The target was a WYL domain-containing protein from Methylobacteriaceae, of which the sequence used may represent a single domain.

Target sequence: MGFRRFHPGDGPSSRSRRAPAPASDGGVRSVWRTLPLEGRFEVVYEDARGAWTTRTLDARELRLGPGRTLLGGIDRAHGLYRGLRADRIRRLTEPASGTRIETGILDWLLVHAEAQRKARSARIPRRAA

The site combined a helical face (target L106 to R117), strand residues including R33, L35 and L64, and loops bearing V31, P66 and G67. The binder was a nanobody (VHH), with both chains numbered sequentially rather than by an antibody scheme.

Starting binder sequence: QVQLQESGGGLVQAGGSLRLSCAASGRLPRGYSIGWFRQAPGKEREFVAAVQRLFGITYNADSVKGRFTISRDNAKNTVSLQMNSLKPEDTAVYYCAAARIIATTVGQYDYWGQGTQVTVSS

In silico complex, binder last:
Amino acid sequence: MGFRRFHPGDGPSSRSRRAPAPASDGGVRSVWRTLPLEGRFEVVYEDARGAWTTRTLDARELRLGPGRTLLGGIDRAHGLYRGLRADRIRRLTEPASGTRIETGILDWLLVHAEAQRKARSARIPRRAA
Amino acid sequence: QVQLQESGGGLVQAGGSLRLSCAASGRLPRGYSIGWFRQAPGKEREFVAAVQRLFGITYNADSVKGRFTISRDNAKNTVSLQMNSLKPEDTAVYYCAAARIIATTVGQYDYWGQGTQVTVSS
Repeated sequence: MGFRRFHPGDGPSSRSRRAPAPASDGGVRSVWRTLPLEGRFEVVYEDARGAWTTRTLDARELRLGPGRTLLGGIDRAHGLYRGLRADRIRRLTEPASGTRIETGILDWLLVHAEAQRKARSARIPRRAA
Repeated sequence: QVQLQESGGGLVQAGGSLRLSCAASGRLPRGYSIGWFRQAPGKEREFVAAVQRLFGITYNADSVKGRFTISRDNAKNTVSLQMNSLKPEDTAVYYCAAARIIATTVGQYDYWGQGTQVTVSS
């Protein structure tokens, strides 16, 4: 298993230069996509220093950027919004179902979001193609 | 064990089209993304396009936007790269690769195919 060590998120200089324009001439734009994901999860989270904490999160979304995926929701203990890096989640439990996942967590979250999306689409009448 | 196999490479005239396919075998988790990279002689492997298989979210390198379209067929467990308006500078070995997250850098991809040659002649 190759968890990548995460460097601090601040750039080389946060104050002395204008933010770079999005690349448009040979790169891929940094475009984040948001997928709805609802559910209450108990999450064992390993921070950048290796400390493990347990949180209950009322999830609202997955945010997908190139090279990063965040599980976003309200941390129940503090009522504050948190964006948790999916690659730092060590265990995910869904109390309502008893589901407990320790490997393949990101894949599980994506499949869960897809199932919710399909369920929402099935409830909305469609125009004839 | 996961295996990726490219197909559809070959020789084509400038302005022509080719369709590459990437077949995934084994137990590649459904949330994995598939990306295409290419490597011309003497150059580093570069990102071409990627698709997140469950949601169909795609990214394309600027150099191929408007000419290449990545698509998925989850029933056949394949990802295709339709390459139109081909230019000699598109000549390269094309690789498909699989990653847990959609990504544009080589190091983020866990599984790689063997590559298929695309040659675009004048």

All structures and effects described here were model-based predictions, untested by experiment. Each step was made on, and compared with, the template, meaning the best design up to that point. Residues belong to the binder unless assigned to the target.

## Step 1

R30Y and G31F were made in CDR1, and I101H in CDR3. The backbones of R30 and G31 had hydrogen-bonded to target D107, R30 had formed a salt bridge with target E114, and I101 had rested against target G67. Predicted binding deteriorated sharply. No reliable pose emerged; two new aromatic rings may have crowded the helix, but no single substitution could be blamed.

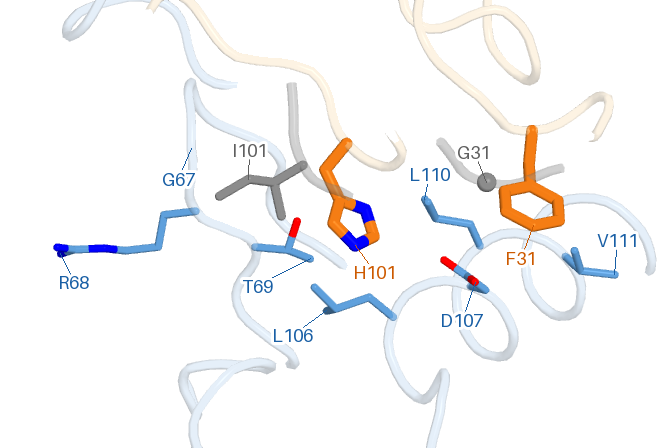
Binder I101H and G31F, with old side chains in gray, new ones in orange and target residues, including G67, L106 and D107, in blue. Throughout, dashed lines are the polar contacts of just the one model drawn; a bond that most other predictions lack is treated as absent in the text.

## Step 2

R30L was combined with I102L and Q108D in CDR3. R30 had engaged target D107 and E114, I102 had shared a backbone hydrogen bond with target G67, and Q108 had only grazed that glycine. The modelled complex was strongly destabilized, and the binder could not be placed with confidence. Leucine could not form the arginine's salt bridge, which was one possible cause.

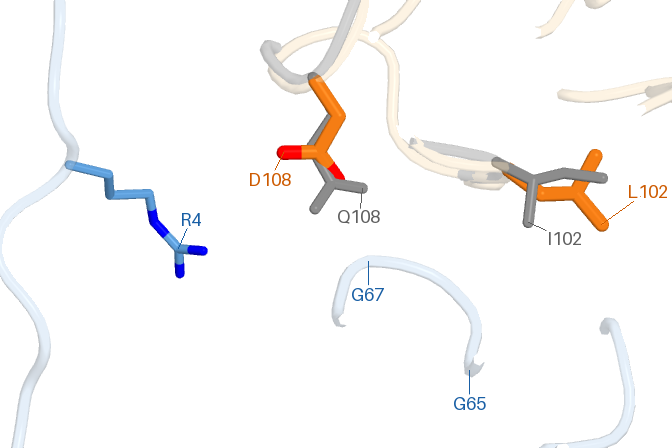
I102L and Q108D near target R4, G65 and G67, with the variant superimposed on the template's pose.

## Step 3

Y59W enlarged a CDR2 tyrosine that had packed against target V28 and P66 and hydrogen-bonded to the backbone of target V31. Under this substitution, predicted affinity went up. Tryptophan kept the hydrogen bond and now lay against target R33, L64 and P66, suggesting that the broader indole covered this strand surface better. Y59W entered the template.

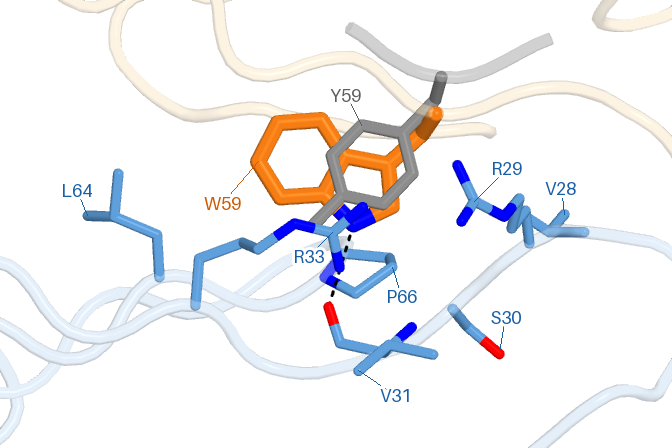
Y59W with target V28, V31, R33, L64 and P66.

## Step 4

R30Y was combined with L54V in CDR2 and I101L. R30 had paired with target E114, L54 had contacted target L110 and V111, and I101 had touched target G67 and L106. In this binder, the set greatly reduced computed binding and left the pose uncertain. A lost charge pair and a shorter side chain at 54 may together have loosened the hold on the helix.

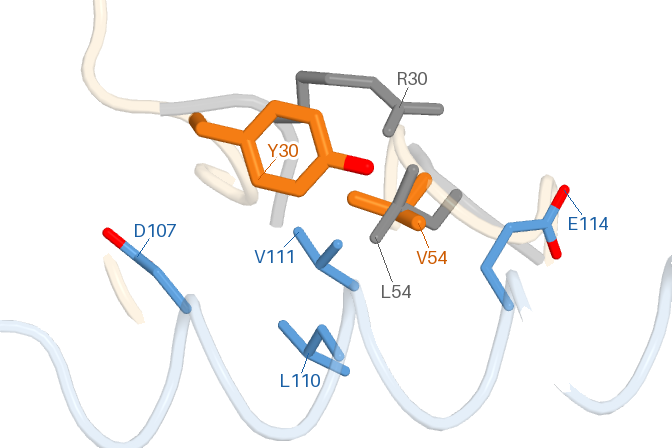
R30Y and L54V with target D107, L110, V111 and E114.

## Step 5

Y32Q in CDR1 accompanied F55L and I57V in CDR2. Y32 had brushed target D107, F55 had nestled among target L35, L110, A113, E114 and R117, and I57 had contacted target R33 and L35. If these substitutions were made, binding would probably be severely compromised. No dependable pose was obtained, perhaps because both CDR2 changes withdrew nonpolar surface from around target L35.

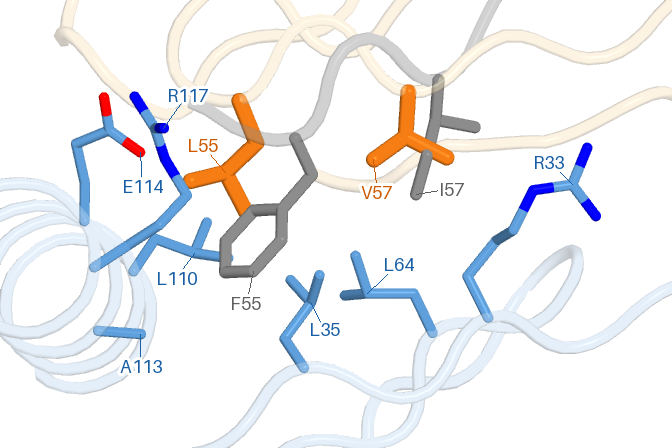
F55L and I57V with target R33, L35, L110 and A113.

## Step 6

R30N, F55E and T104V were introduced together. R30 had bridged to target E114, F55 had sat between target L35 and the helix, and T104 in CDR3 had touched target V28. The prediction was much poorer binding, with no settled pose. Glutamate at 55 would have put a negative charge among nonpolar residues and beside target E114, a plausible but unisolated cause.

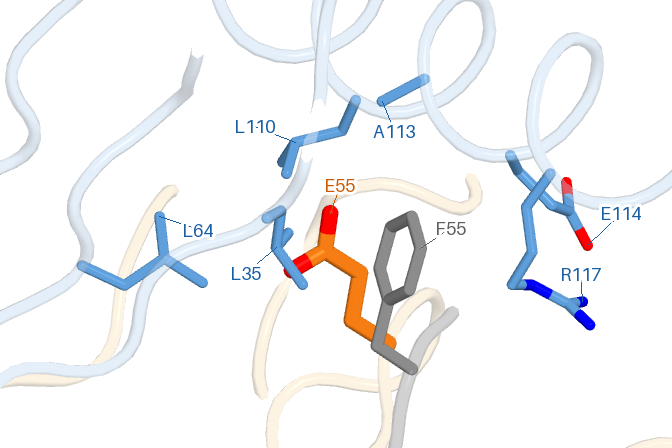
F55E near target L35, L110, E114 and R117, with the variant superimposed on the template's pose.

## Step 7

S33T in CDR1 was combined with R100K and I102F in CDR3. S33 had lacked a steady contact, R100 had skimmed target L106, and I102 had hydrogen-bonded to target G67 backbone to backbone. The outcome was a more stable modelled complex.

F102 retained that bond and added packing against target G65 and P66, while T33 and K100 gained no contacts. Elsewhere, L54 reached target E114 and I101 reached target R68. A flat ring plausibly suited the exposed glycine and proline surface, although its contribution was not separated here. All three substitutions were carried forward.

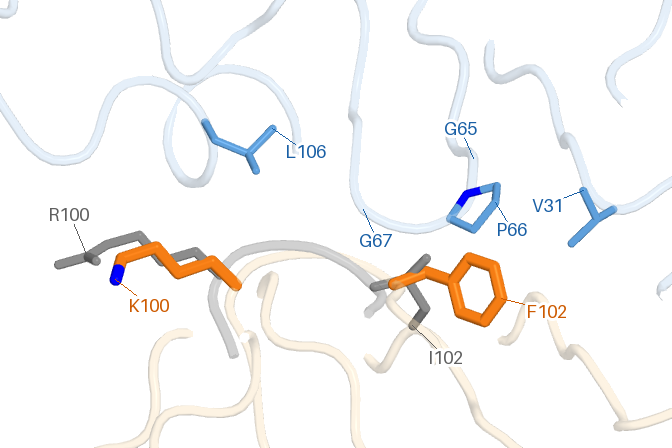
I102F and R100K with target G65, P66, G67 and L106.

## Step 8

Q52V and F55Y in CDR2 were combined with F102L. Q52 had lightly touched target L64 and L110, F55 had lain between target L35 and the helix, and F102 had covered target G65 and P66. Predicted affinity went down steeply.

V52 made no steady contact, and L102 kept only its backbone bond. Y55 hydrogen-bonded to the backbone of target L110 and E114 but lost target A113 and R117, and the R30 salt bridge disappeared. The new bonds apparently did not compensate for these losses.

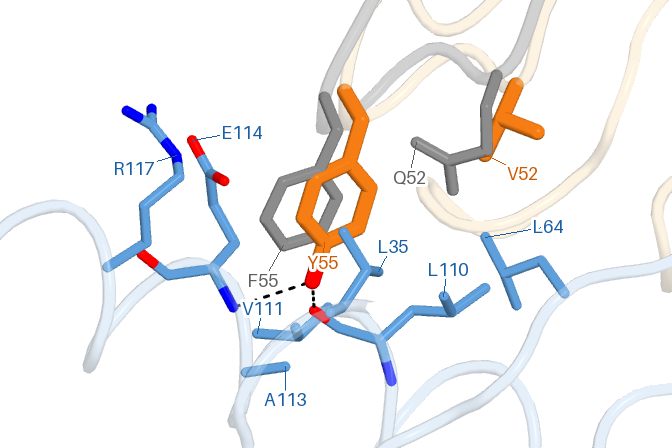
F55Y and Q52V with target L35, L64, L110 and E114.

## Step 9

G31L, R53W and A103G changed one residue in each CDR. G31 had hydrogen-bonded through its backbone to target D107, R53 had made no steady contact, and A103 had grazed target G67. Together they boosted predicted binding.

L31 packed against target D107, and K100 gained a salt bridge to the same aspartate. W53 remained without steady contact, and G103 only brushed target P66 and G67. R30 lost both its salt bridge to target E114 and its potentially repulsive proximity to target K118, while L54 left target V111. The rearrangement around target D107 may have explained the gain, though no substitution could be credited alone. All three joined the template.

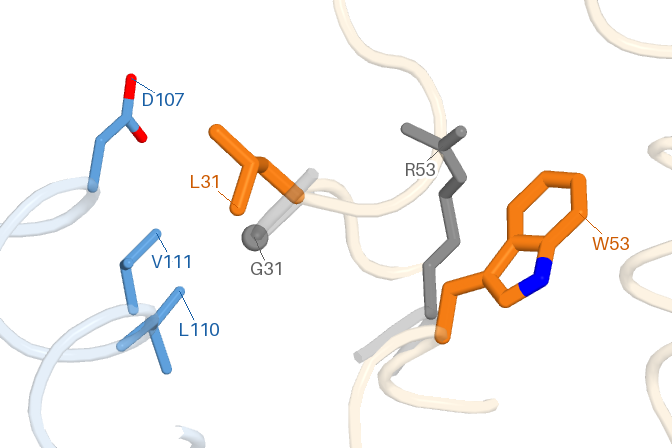
G31L and R53W with target D107, L110 and V111.

## Step 10

I101F replaced an isoleucine that had packed against target G67, R68 and L106. Binding would probably be compromised by this substitution. Phenylalanine kept all of those partners and added target T69, with further contacts appearing elsewhere. The contacts therefore did not explain the decline.

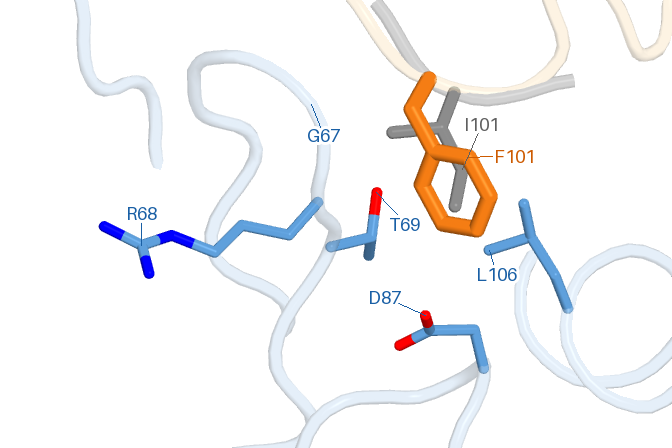
I101F with target G67, R68, T69 and L106.

## Step 11

L31E, Q52T and L54E were made together. L31 had rested on target D107, Q52 had skimmed target L64 and L110, and L54 had contacted target L110 and E114. Computed binding deteriorated greatly, and no trustworthy pose was found. Each new glutamate replaced a leucine facing an acidic target residue, so charge repulsion was a likely contributor.

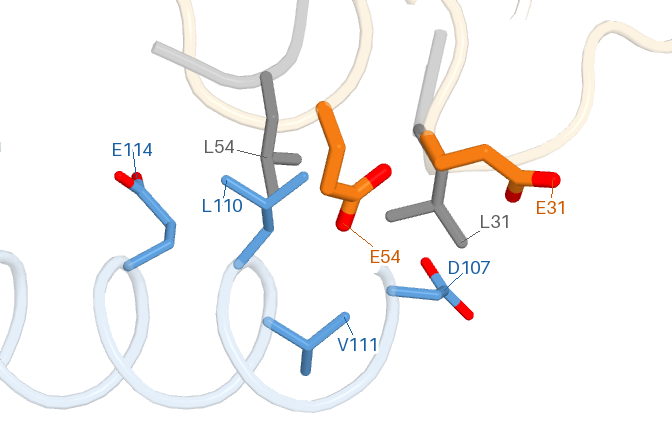
L31E and L54E with target D107, L110 and E114.

## Step 12

F55Y alone added a hydroxyl to the ring lying among target L35, L110, A113, E114 and R117. This strongly destabilized the predicted complex. Tyrosine hydrogen-bonded to the backbone of target L110, A113 and E114 but no longer packed on L110, and framework D62 gained a salt bridge with target R29. The added contacts did not account for the result; the cost of burying a hydroxyl against a closely fitting helix may have outweighed them.

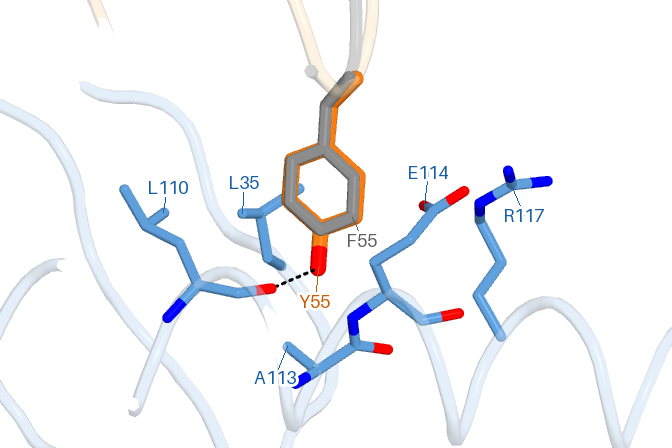
F55Y with target L35, L110, A113, E114 and R117.

## Step 13

L31H was combined with I57Y and T58S in CDR2. L31 had contacted target D107, I57 had packed on target R33 and L35, and T58 had formed a backbone hydrogen bond with target R33. Modelled affinity fell markedly.

H31 hydrogen-bonded to target D107 and touched target L110, Y57 added target L64 and a bond to the target T34 backbone, and S58 kept its bond. However, W59 lost target L64 and K100 lost its salt bridge, suggesting that the newcomers had displaced more useful neighbors.

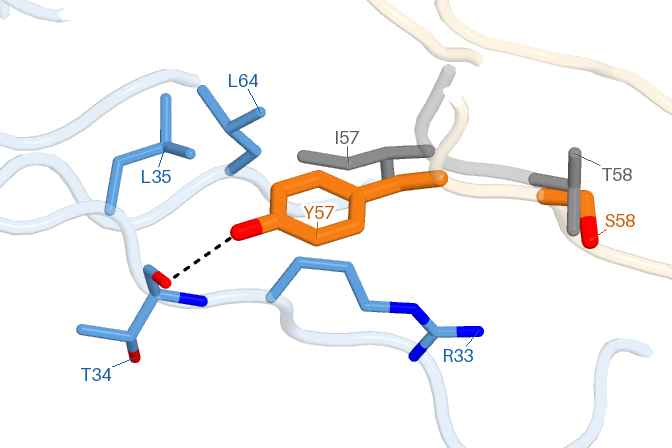
I57Y and T58S with target R33, T34, L35 and L64.

## Step 14

F102G removed the ring that had covered target G65 and P66. In this binder, it greatly reduced predicted binding. The backbone bond to target G67 survived, but the ring's packing was gone and W59 lost target R33. The backbone bond alone thus seemed insufficient, and glycine may also have made CDR3 more flexible.

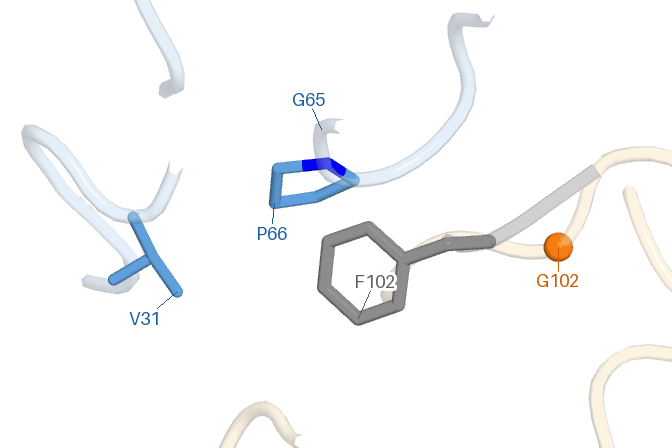
F102G with target V31, G65 and P66.

## Step 15

L54K, F55L and I101V were combined. L54 and F55 had both contacted target L110 and E114, F55 also reaching target L35, A113 and R117, while I101 had touched target G67, R68 and L106. Binding would probably be badly weakened by this set.

K54 and L55 both lost target L110, L55 also lost target A113 and R117, and V101 fell short of target L106. The K100 salt bridge vanished too. Reduced nonpolar coverage of the helix was the likely reason.

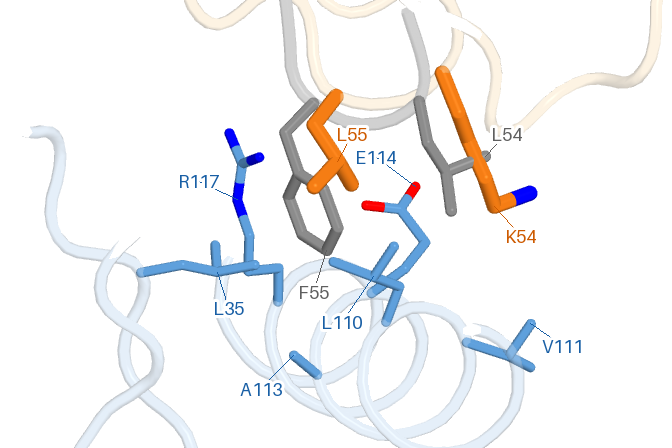
F55L and L54K with target L35, L110, A113 and E114.

## Step 16

F55V was combined with F102L and G107S in CDR3. F55 had spanned target L35 and the helix, F102 had lain on target G65 and P66, and G107 had made no steady contact. Predicted binding was far poorer.

The pose shifted, leaving V55 on target L35 and E114 only, while L102 kept its predecessor's partners and S107 found no steady one. R30 replaced K100 in the salt bridge to target D107, and I101 lost target R68 and L106. Valine may have been too small to anchor the original pose.

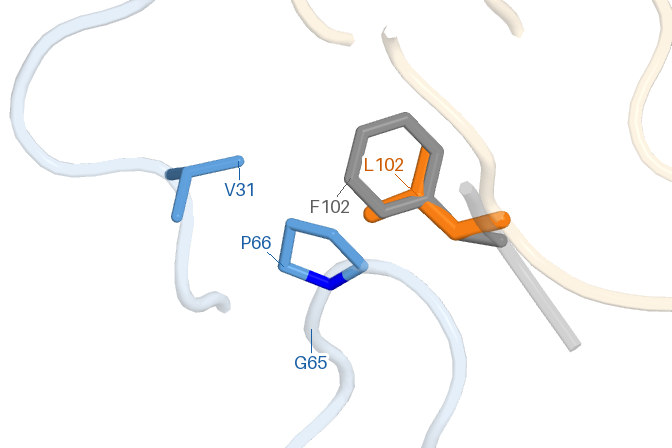
F102L with target V31, G65 and P66.

## Step 17

L31G and W59Y restored two starting residues, alongside F102L. L31 had touched target D107, W59 had engaged target V31, R33 and L64, and F102 had covered target G65 and P66. The computed complex was greatly destabilized.

G31 regained its backbone bond and R30 its salt bridge, but Y59 touched only target P66, and L102 packed on target L64 instead, keeping its backbone bond. T58 lost its bond to target R33, F55 lost target R117, and K100 lost its salt bridge. The smaller side chains at 59 and 102 probably supported the strand and loop contacts less well.

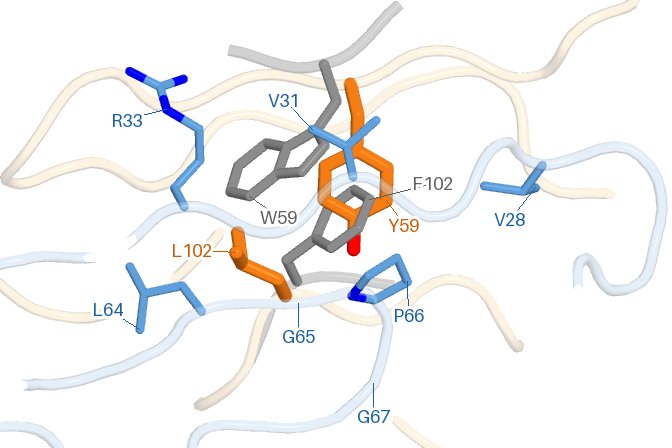
W59Y and F102L with target V31, R33, L64, G65 and P66.

## Resulting design and target preferences

The best design was that of step 9, carrying G31L, S33T, R53W, Y59W, R100K, I102F and A103G. It had a confidently modelled interface and was predicted to bind far better than the starting nanobody.

Final binder sequence: QVQLQESGGGLVQAGGSLRLSCAASGRLPRLYTIGWFRQAPGKEREFVAAVQWLFGITWNADSVKGRFTISRDNAKNTVSLQMNSLKPEDTAVYYCAAAKIFGTTVGQYDYWGQGTQVTVSS

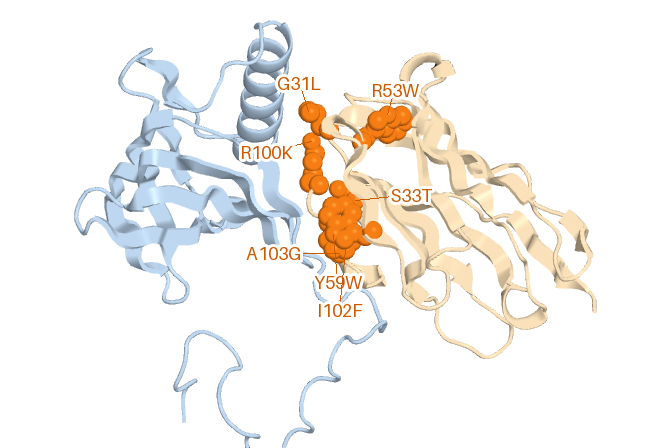
The whole final complex, with the target in pale blue, the binder in pale orange and side chains differing from the start as orange spheres.

The predictions favored three aromatic anchors: phenylalanine at 55 between target L35 and the helix, tryptophan at 59 against target V31, R33 and L64, and phenylalanine at 102 over target G65 and P66. Each was supported by a single-substitution comparison, as was isoleucine over phenylalanine at 101. Backbone hydrogen bonds from T58 to target R33 and from F102 to target G67 accompanied this packing. With less direct evidence, the predictions also favored aliphatic residues at 31, 54 and 57, and a lysine at 100 paired with target D107. The R30 salt bridge to target E114 appeared dispensable in the final setting.

The predictions disfavored a hydroxyl at 55, removal of the ring at 102, and combinations that shrank the anchors or placed acidic residues near target D107 and E114. Extra contacts alone did not signal improvement; the target appeared to prefer well-fitted, largely nonpolar side chains that left neighboring interactions intact.